# Antibody Fv substitutions against a DUF1127 domain-containing protein

## Starting design

The starting design is an antibody Fv modelled against helices and adjoining loops of a DUF1127 domain-containing protein. All structures and binding effects described here come from computation, not experiment.

Target sequence: MAFTTGTSTAPSLLERLVAFKNDLAERHAKNRVYRETLDELQALSGRELADLGMSRGNLKSVAYEAAYGK

Starting Fv: VH: EVQLVESGGGLVQPGGSLRLSCAASGFTFDDYHMNWVRQAPGKGLEWVSYISKKGRRIYYADSVKGRFTISRDNAKNSLYLQMNSLRAEDTAVYYCARLDVWFVSPSSGNPDYYWGQGTLVTVSS VL: DIVMTQSPLSLPVTPGEPASISCRSSQSIVDSNGNNYLDWYLQKPGQSPQLLIYLASNRASGVPDRFSGSGSGTDFTLKISRVEAEDVGVYYCMQSWDLITFGQGTRLEIK

Predicted structure:
């Protein structure tokens, strides 16, 4: 929740519940990107992965970076 | 215990069609890529087709491309091979196989490849 | 397509003696991290194939240590240090670098 300049107010219960729900939704979306990216990479052959500069040992790390970013 | 059970084999005339099924149990089917491999009587192993765990990536051997269609139904733990325009050289035992070589995971660091007992397809006039 | 060539195709062995099977690919099947996409299977009479060696040199679970695999790139070898009667069957190499291809098979027999 936003705070006004010169005044600090704690977020209301409703504001805290909305922020929690939004945070859960964002985590769900990123985890879905992670799982889908990993599934796609794991379907590729060794040759296809090499063409992309990847190896099977690093696919989870690549998928995590794609989903959760920098 | 992992089980793969093929069915649908039989005798068919050249140019005919058959649909093979493979029922999977004992593992989380949609976590694994699946394959069909065949073996003509007295001959070696020949890979036929691959389907990724979510069904989005499919490959065929050149000898069957355009005639065979692999599919899966993850809700039913089932793998299928629709075989059309069958030829005498398609006569073989067809195996449903879970090959883990393209899926490297520490939790599945037991690379046991699972093969069914096979179903015989005979293409003869 | 990657062609896998095995030799010998027939291998009679005296029990207790070593055996060696060669498998050569028509092109490299090793990645930049050194992973060789080469597996070895044994198909005993009347059975489905069973995995012996994966990624060229790793023994599958339950496979006795008399079985070993080696090689890299295009040339691979399966060795059995002391052949036993239960080792009879047909041995196949398989590449999974680009699609999947099996070798022709090597029939190991007790003489």
């Amino acid at each position: 929740m936003a705070f006004t300049t010169g005044t600090s107010t704690a977020p209301s219960l409703l504001e805290r519940l909305v922020a929690f729900k939004n945070d859960l939704a964002e985590r769900h979306a990123k985890n879905r990107v992670y799982r889908e990216t990993l599934d796609e990479l794991q379907a590729l052959s060794g040759r296809e992965l090499a063409d992309l500069g990847m190896s099977r040992g690093n696919l989870k790390s690549v998928a995590y970076e794609a989903a959760y970013g920098k | 215990e992992v089980q793969l059970v093929e069915s649908g084999g039989g005798l068919v005339q050249p140019g005919g069609s058959l649909r093979l099924s493979c029922a999977a149990s004992g593992f989380t089917f949609d976590d694994y890529h699946m394959n069909w491999v065949r073996q003509a009587p007295g001959k070696g192993l020949e890979w036929v087709s691959y389907i990724s765990k979510k069904g989005r990536r499919i490959y065929y051997a050149d000898s069957v491309k355009g005639r065979f269609t692999i599919s899966r139904d993850n809700a039913k733990n089932s793998l299928y091979l629709q075989m059309n325009s069958l030829r005498a050289e398609d006569t073989a035992v067809y195996y449903c196989a879970r090959l883990d070589v393209w899926f490297v995971s520490p939790s599945s660091g037991n690379p046991d490849y699972y093969w069914g007992q096979g179903t015989l397809v005979t293409v003869s006039s | 397509d990657i062609v896998m060539t095995q030799s010998p195709l027939s291998l009679p062995v005296t029990p207790g003696e070593p055996a060696s099977i060669s498998c050569r690919s028509s092109q490299s099947i090793v990645d930049s991290n050194g992973n060789n996409y080469l597996d070895w299977y044994l198909q005993k009479p009347g059975q489905s194939p069973q995995l012996l060696i994966y990624l060229a040199s790793n023994r599958a679970s339950g496979v006795p240590d008399r079985f070993s695999g080696s090689g890299s790139g295009t040339d691979f070898t399966l060795k059995i240090s002391r052949v036993e009667a239960e080792d009879v069957g047909v041995y196949y190499c398989m590449q999974s670098w680009d699609l999947i291809t099996f070798g022709q098979g090597t029939r190991l027999e007790i003489k």

Binder residues carry H: (heavy) or L: (light) and are numbered sequentially along each chain; target residues have no prefix.

CDR-H2 faces an acidic stretch, where H:Lys53, H:Arg56 and H:Arg57 form salt bridges with Asp39, Glu40 and Glu48, respectively. H:Tyr59 also hydrogen-bonds to Glu48, while H:His33 and H:Tyr50 bond to the backbone of Gln42 and Ala43. H:Trp102 lies against Leu44, Ser45 and Arg56. On the light chain, L:Trp97 covers Gly46, Arg47 and Ala50, L:Asp98 pairs with Arg47, and L:Asn33 hydrogen-bonds to Ser55.

## L:Y37W

The calculation disfavors L:Y37W in CDR-L1, so the starting design stays. L:Tyr37 only grazes Arg56, and with tryptophan the complex cannot be placed reliably. The larger ring may not fit, but there are no new contacts to confirm this.

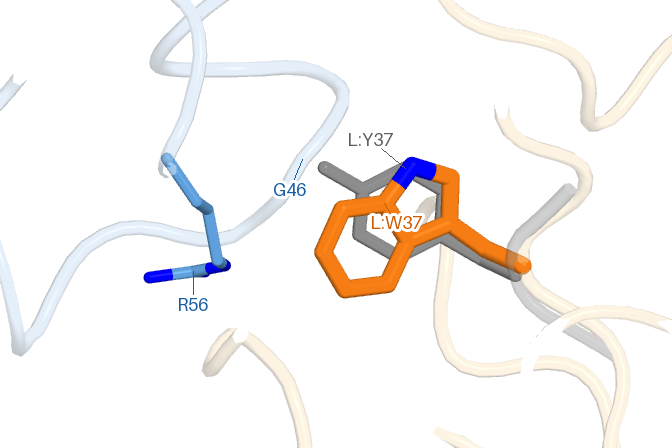
L:Y37W is overlaid on the earlier pose, with the old side chain gray, the new one orange, and target Gly46 and Arg56 blue. Each close-up shows one of several predicted models, with close polar atoms joined by dashes; the discussion ignores those that don't recur across predictions.

## L:N33P

L:N33P in CDR-L1 ranks higher and becomes the best design so far. The asparagine's hydrogen bond to Ser55 gives way to proline packing against the same residue. Proline restricts the backbone and may steady the loop, and the lost bond appears dispensable.

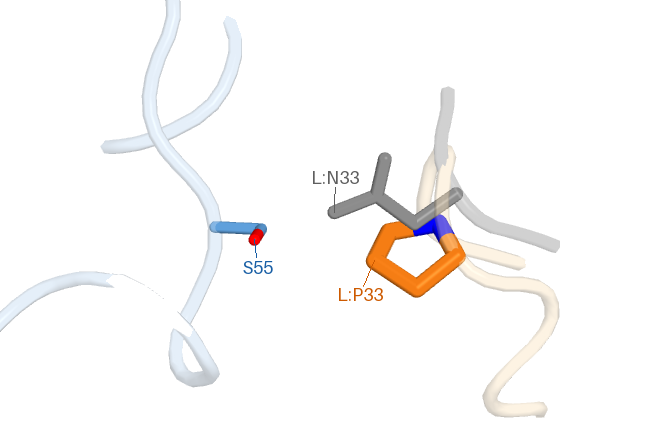
L:N33P is shown beside target Ser55.

## H:P106V

The predicted effect of H:P106V in CDR-H3 is neutral, and the variant is not kept. Neither proline nor valine makes a lasting target contact here, which fits the unchanged ranking.

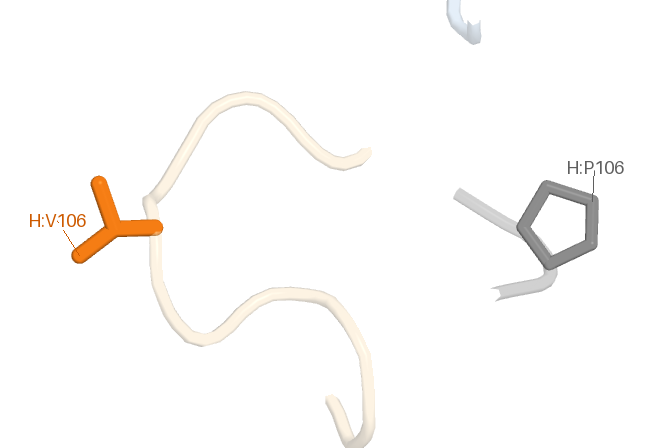
H:P106V is shown with the old binder overlaid on the new pose and no target residue close enough to draw.

## H:F103Y, L:W97L and L:D98L

Together, H:F103Y, L:W97L and L:D98L are strongly disfavored by the calculation and are dropped. Beforehand, H:Phe103 only brushes Gln42, whereas CDR-L3 is closely engaged: L:Trp97 makes backbone hydrogen bonds with Gly46 and Arg47 and covers both, along with Ala50, and L:Asp98 forms a salt bridge with Arg47.

The variant has no dependable pose. Leucines supply neither a broad ring nor a negative charge, a plausible cause, though no substitution is tested separately.

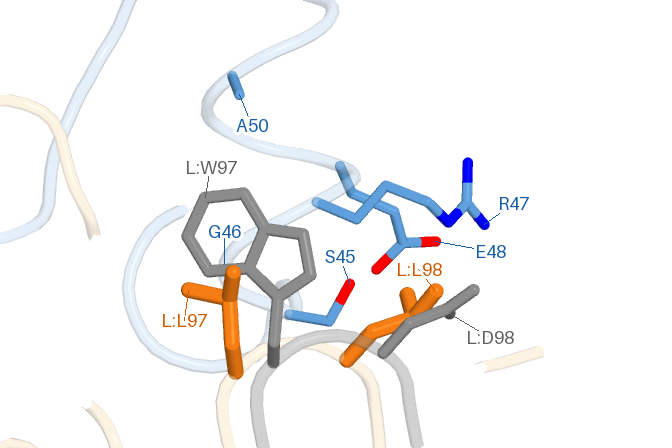
L:W97L and L:D98L are overlaid on the earlier pose near target Gly46, Arg47 and Ala50.

## H:V101T, L:S32G and L:P33N

The variant with H:V101T, L:S32G and L:P33N ranks lower and is set aside. H:Thr101, like the valine, has no stable contact, and L:Gly32 skims Ser55 as the serine did. L:Asn33 recovers its hydrogen bond to Ser55, while L:Asp31 gains packing with Ser55 and L:Tyr37 with Arg56.

These gains do not explain the decline. Removing proline while adding glycine may make CDR-L1 too flexible.

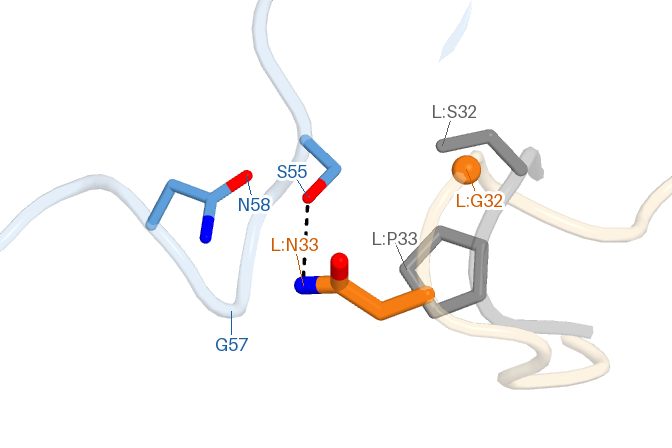
L:P33N and L:S32G appear with target Ser55, Gly57 and Asn58.

## H:K54R

H:K54R in CDR-H2 leaves the ranking about level and is not adopted. Arginine keeps the lysine's packing against Asp39 and adds a salt bridge, and L:Tyr37 settles against Arg56. Another charge pair may add little where the loop is already rich in basic residues.

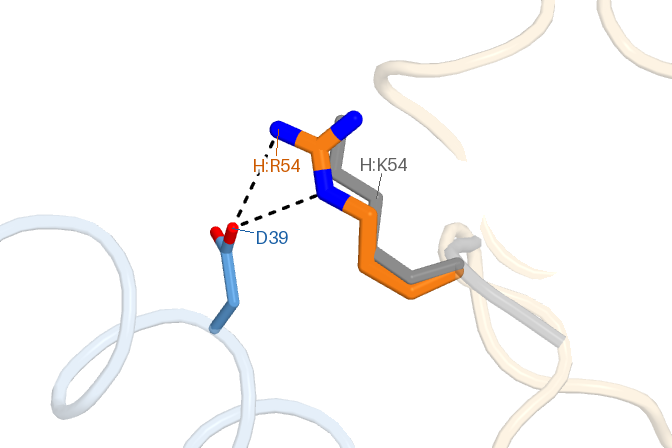
H:K54R is shown next to target Asp39.

## H:F103L, H:S105V, H:P106V and H:S107Y

Combining H:F103L, H:S105V, H:P106V and H:S107Y is expected to enhance affinity, and this becomes the best design so far. Of the old CDR-H3 residues at these positions, only H:Phe103 even grazes the target. Now H:Leu103 rests against Gln42, H:Val105 against Arg56, and H:Val106 against Leu38 and Arg56. H:Tyr107 spans Leu38, Gln42 and Lys60 and hydrogen-bonds to Gln42. Elsewhere, L:Tyr37 gains packing with Arg56, and L:Trp97 loses its backbone bond to Arg47.

The new side chains plausibly suit Leu38 and the aliphatic stems of arginine and lysine. Since H:P106V alone is neutral, the gain seems to require at least some of its companions.

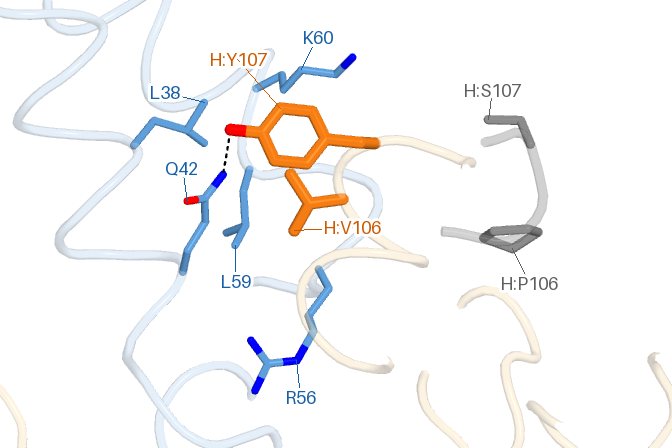
H:S107Y and H:P106V are shown near target Leu38, Gln42, Arg56 and Lys60, with the old binder overlaid on the new pose.

## L:N35Y

L:N35Y in CDR-L1 has a negative predicted effect and is not carried forward. The asparagine has no persistent contact, and tyrosine only just reaches Gly57. Meanwhile H:Val106 gains packing with Lys60 and H:Tyr107 loses it with Gln42. The ring may shift the pose while contributing little itself.

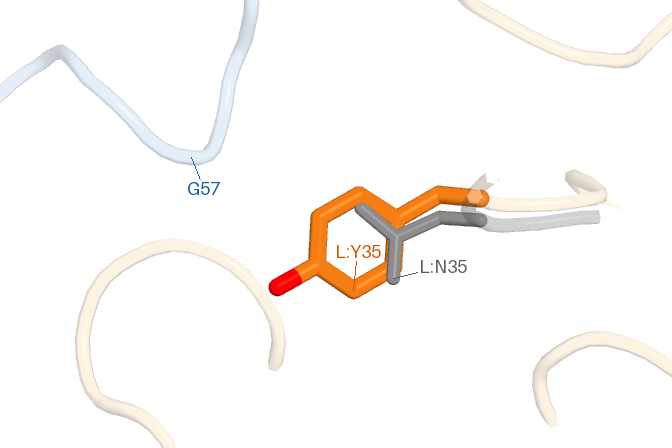
L:N35Y is shown beside target Gly57.

## H:V104I

With H:V104I in CDR-H3, the design ranks lower, so valine stays. Neither side chain holds a target contact, but H:Val106 comes away from Arg56. The effect is probably indirect, with the extra bulk altering the loop's shape.

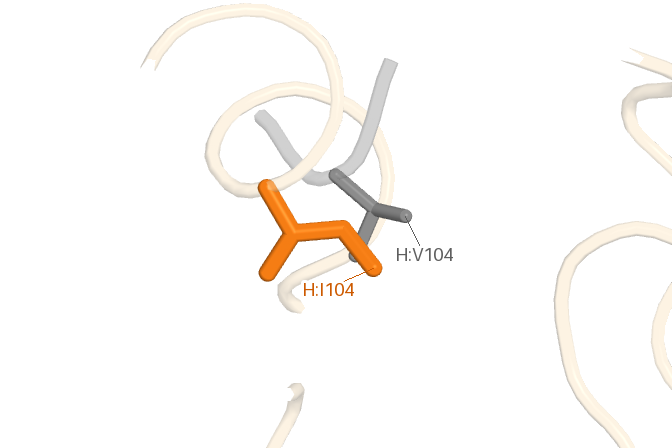
H:V104I is shown with no target residue within drawing range.

## H:D112E

The calculation is essentially indifferent to H:D112E, and aspartate is retained. This CDR-H3 position has no sustained target contact with either residue, and the substitution preserves its charge.

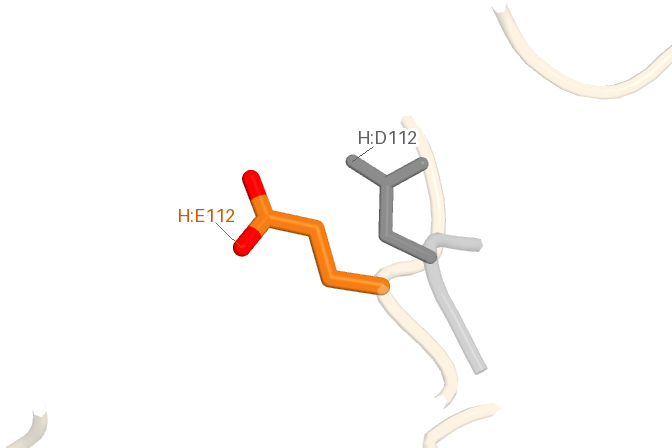
H:D112E appears without target residues, as none is near enough to draw.

## H:K54M, H:R56E and H:Y107N

H:K54M, H:R56E and H:Y107N together are expected to reduce affinity sharply and are discarded. H:Met54 grazes Asp39 just as lysine does. H:Arg56 has no stable contact in this comparison, whereas H:Glu56 leans on Ala43. H:Asn107 gives up the tyrosine's packing and hydrogen bond, merely brushing Gln42 and Lys60, although H:Val106 picks up Lys60.

Losing the ring is a likely cost, as is making CDR-H2 more negative beside Asp39 and Glu40. This variant cannot separate the two.

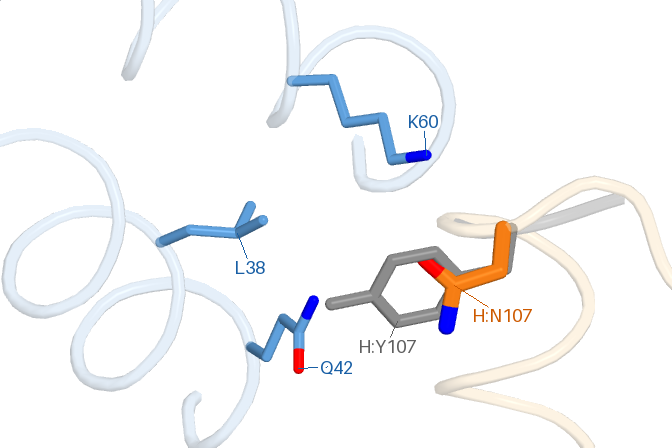
H:Y107N is shown with target Leu38, Gln42 and Lys60.

## L:I29V, L:P33D and L:N35Y

The predicted effect of L:I29V, L:P33D and L:N35Y is positive, making this the best design so far. Where proline only lies against Ser55, L:Asp33 contacts Ser55 and Gly57 and hydrogen-bonds to the backbone of Arg56 and Gly57. L:Val29, like the isoleucine, has no lasting contact, L:Tyr35 skims Gly57, and L:Trp97 loses Ala50.

A carboxylate is well suited to exposed backbone NH groups in a loop. With L:N35Y disfavored alone, the aspartate offers a plausible explanation, but its contribution is not isolated.

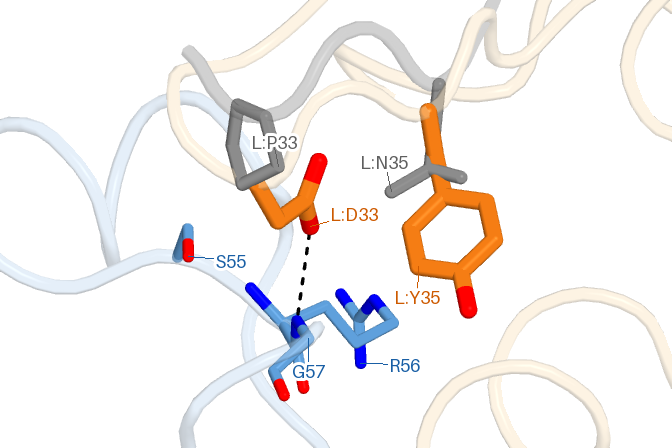
L:P33D and L:N35Y appear beside target Ser55, Arg56 and Gly57.

## H:Y59F, H:V106L and L:Y35T

A variant carrying H:Y59F, H:V106L and L:Y35T ranks far lower and is not kept. H:Tyr59 packs against Ser45 and Glu48, hydrogen-bonding to Glu48 and the Ser45 backbone; phenylalanine, lacking the hydroxyl, scarcely reaches Glu48. H:Leu106 keeps Leu38 but trades Arg56 for Gln42, Leu59 and Lys60, and L:Thr35 loses the faint Gly57 contact.

H:Tyr50 and H:Ser52 also release Ala43, and H:Tyr107 leaves Leu38. New contacts from L:Asp33 to Ser55 and L:Trp97 to Ala50 apparently do not compensate. The missing hydroxyl may loosen CDR-H2, though the larger leucine could also displace its neighbor.

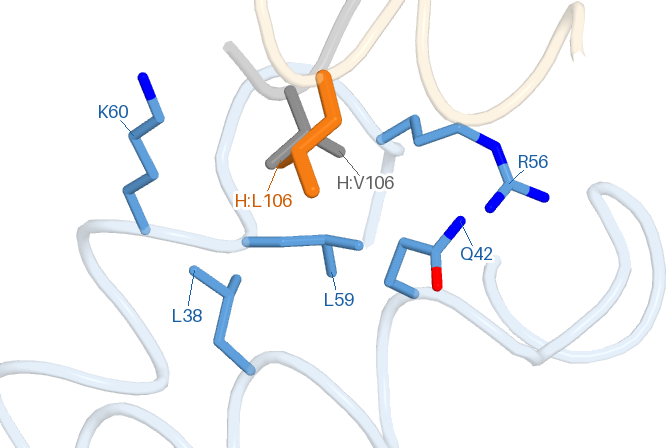
H:V106L is shown among target Leu38, Gln42, Arg56, Leu59 and Lys60.

## H:K54V, H:Y59D, H:V105A and L:D33E

The calculation heavily disfavors H:K54V, H:Y59D, H:V105A and L:D33E as a set, leaving the best design so far unchanged. H:Asp59 loses the tyrosine's hold on Ser45 and Glu48, and H:Ala105 no longer reaches Arg56. L:Glu33 packs against and bonds to Ser55, giving up the backbone bonds to Arg56 and Gly57.

H:Val54 gains packing with Asp39, and other contacts reshuffle, with H:Arg57 and H:Trp102 both leaving Leu44. Repulsion between H:Asp59 and Glu48, a too-short alanine and an overlong glutamate could all contribute.

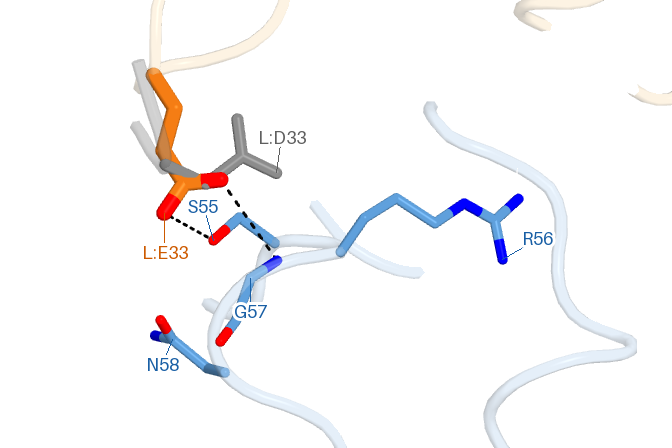
L:D33E is shown with target Ser55, Arg56, Gly57 and Asn58.

## L:D31Y

For L:D31Y in CDR-L1, the predicted effect is strongly negative, so aspartate stays. L:Asp31 lightly touches Gly46, Met54, Ser55 and Arg56. Tyrosine presses against Gly46, Ser55 and Arg56 and hydrogen-bonds to the Gly46 backbone. H:Leu103 gains Gln42 and L:Trp97 gains Ala50, while H:Val106 loses Arg56.

The mostly richer contacts do not account for the drop. The ring may crowd the site, or the negative charge may be useful near Arg56.

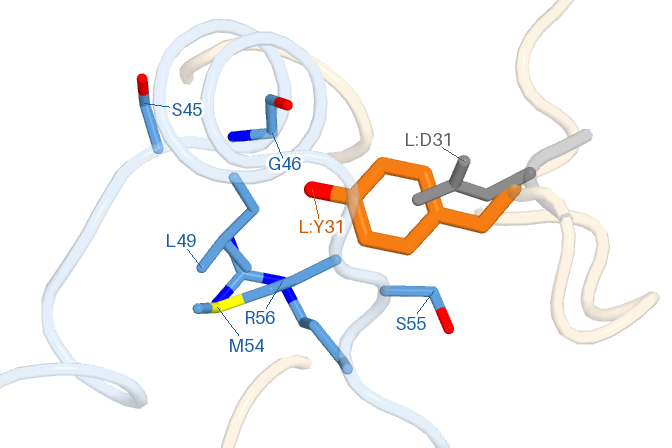
L:D31Y appears among target Gly46, Met54, Ser55 and Arg56.

## Final design

Final Fv: VH: EVQLVESGGGLVQPGGSLRLSCAASGFTFDDYHMNWVRQAPGKGLEWVSYISKKGRRIYYADSVKGRFTISRDNAKNSLYLQMNSLRAEDTAVYYCARLDVWLVVVYSGNPDYYWGQGTLVTVSS VL: DIVMTQSPLSLPVTPGEPASISCRSSQSVVDSDGYNYLDWYLQKPGQSPQLLIYLASNRASGVPDRFSGSGSGTDFTLKISRVEAEDVGVYYCMQSWDLITFGQGTRLEIK

The best design overall carries H:F103L, H:S105V, H:P106V, H:S107Y, L:I29V, L:N33D and L:N35Y. It ranks far higher than the start, with moderate confidence in its predicted interface.

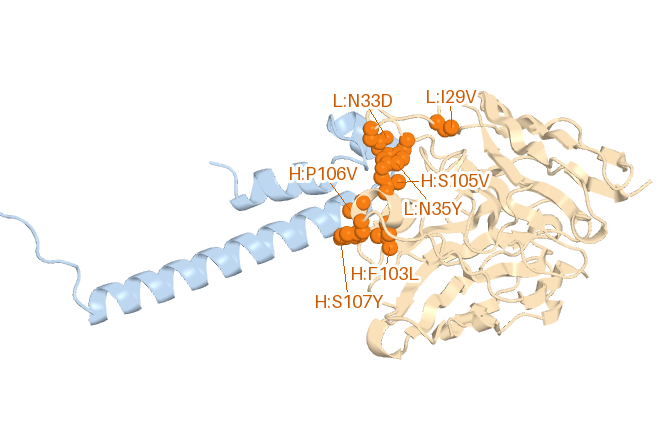
The whole final complex shows the target in pale blue, the binder in pale orange, and side chains that differ from the start as orange spheres.

## What the predictions favor

The predictions favor a nonpolar and aromatic CDR-H3, with H:Trp102, H:Val105 and H:Val106 around Arg56, and H:Tyr107 across Leu38, Gln42 and Lys60. The preferred designs meet Asp39, Glu40 and Glu48 with basic H:Lys53, H:Arg56 and H:Arg57, and keep H:Tyr59 hydrogen-bonded to Ser45 and Glu48. On the light chain, they pair aromatic L:Trp97 and acidic L:Asp98 with Arg47, and offer the short carboxylate of L:Asp33 to the backbone of Arg56 and Gly57. Much of this rests on modelled contacts and combined substitutions.

The calculations argue against extra bulk at L:Asp31, L:Tyr37 and H:Val104, and against combinations that introduce acids at H:Arg56 or H:Tyr59 or remove well-packed aromatic rings. Added contacts alone do not reliably improve predicted binding.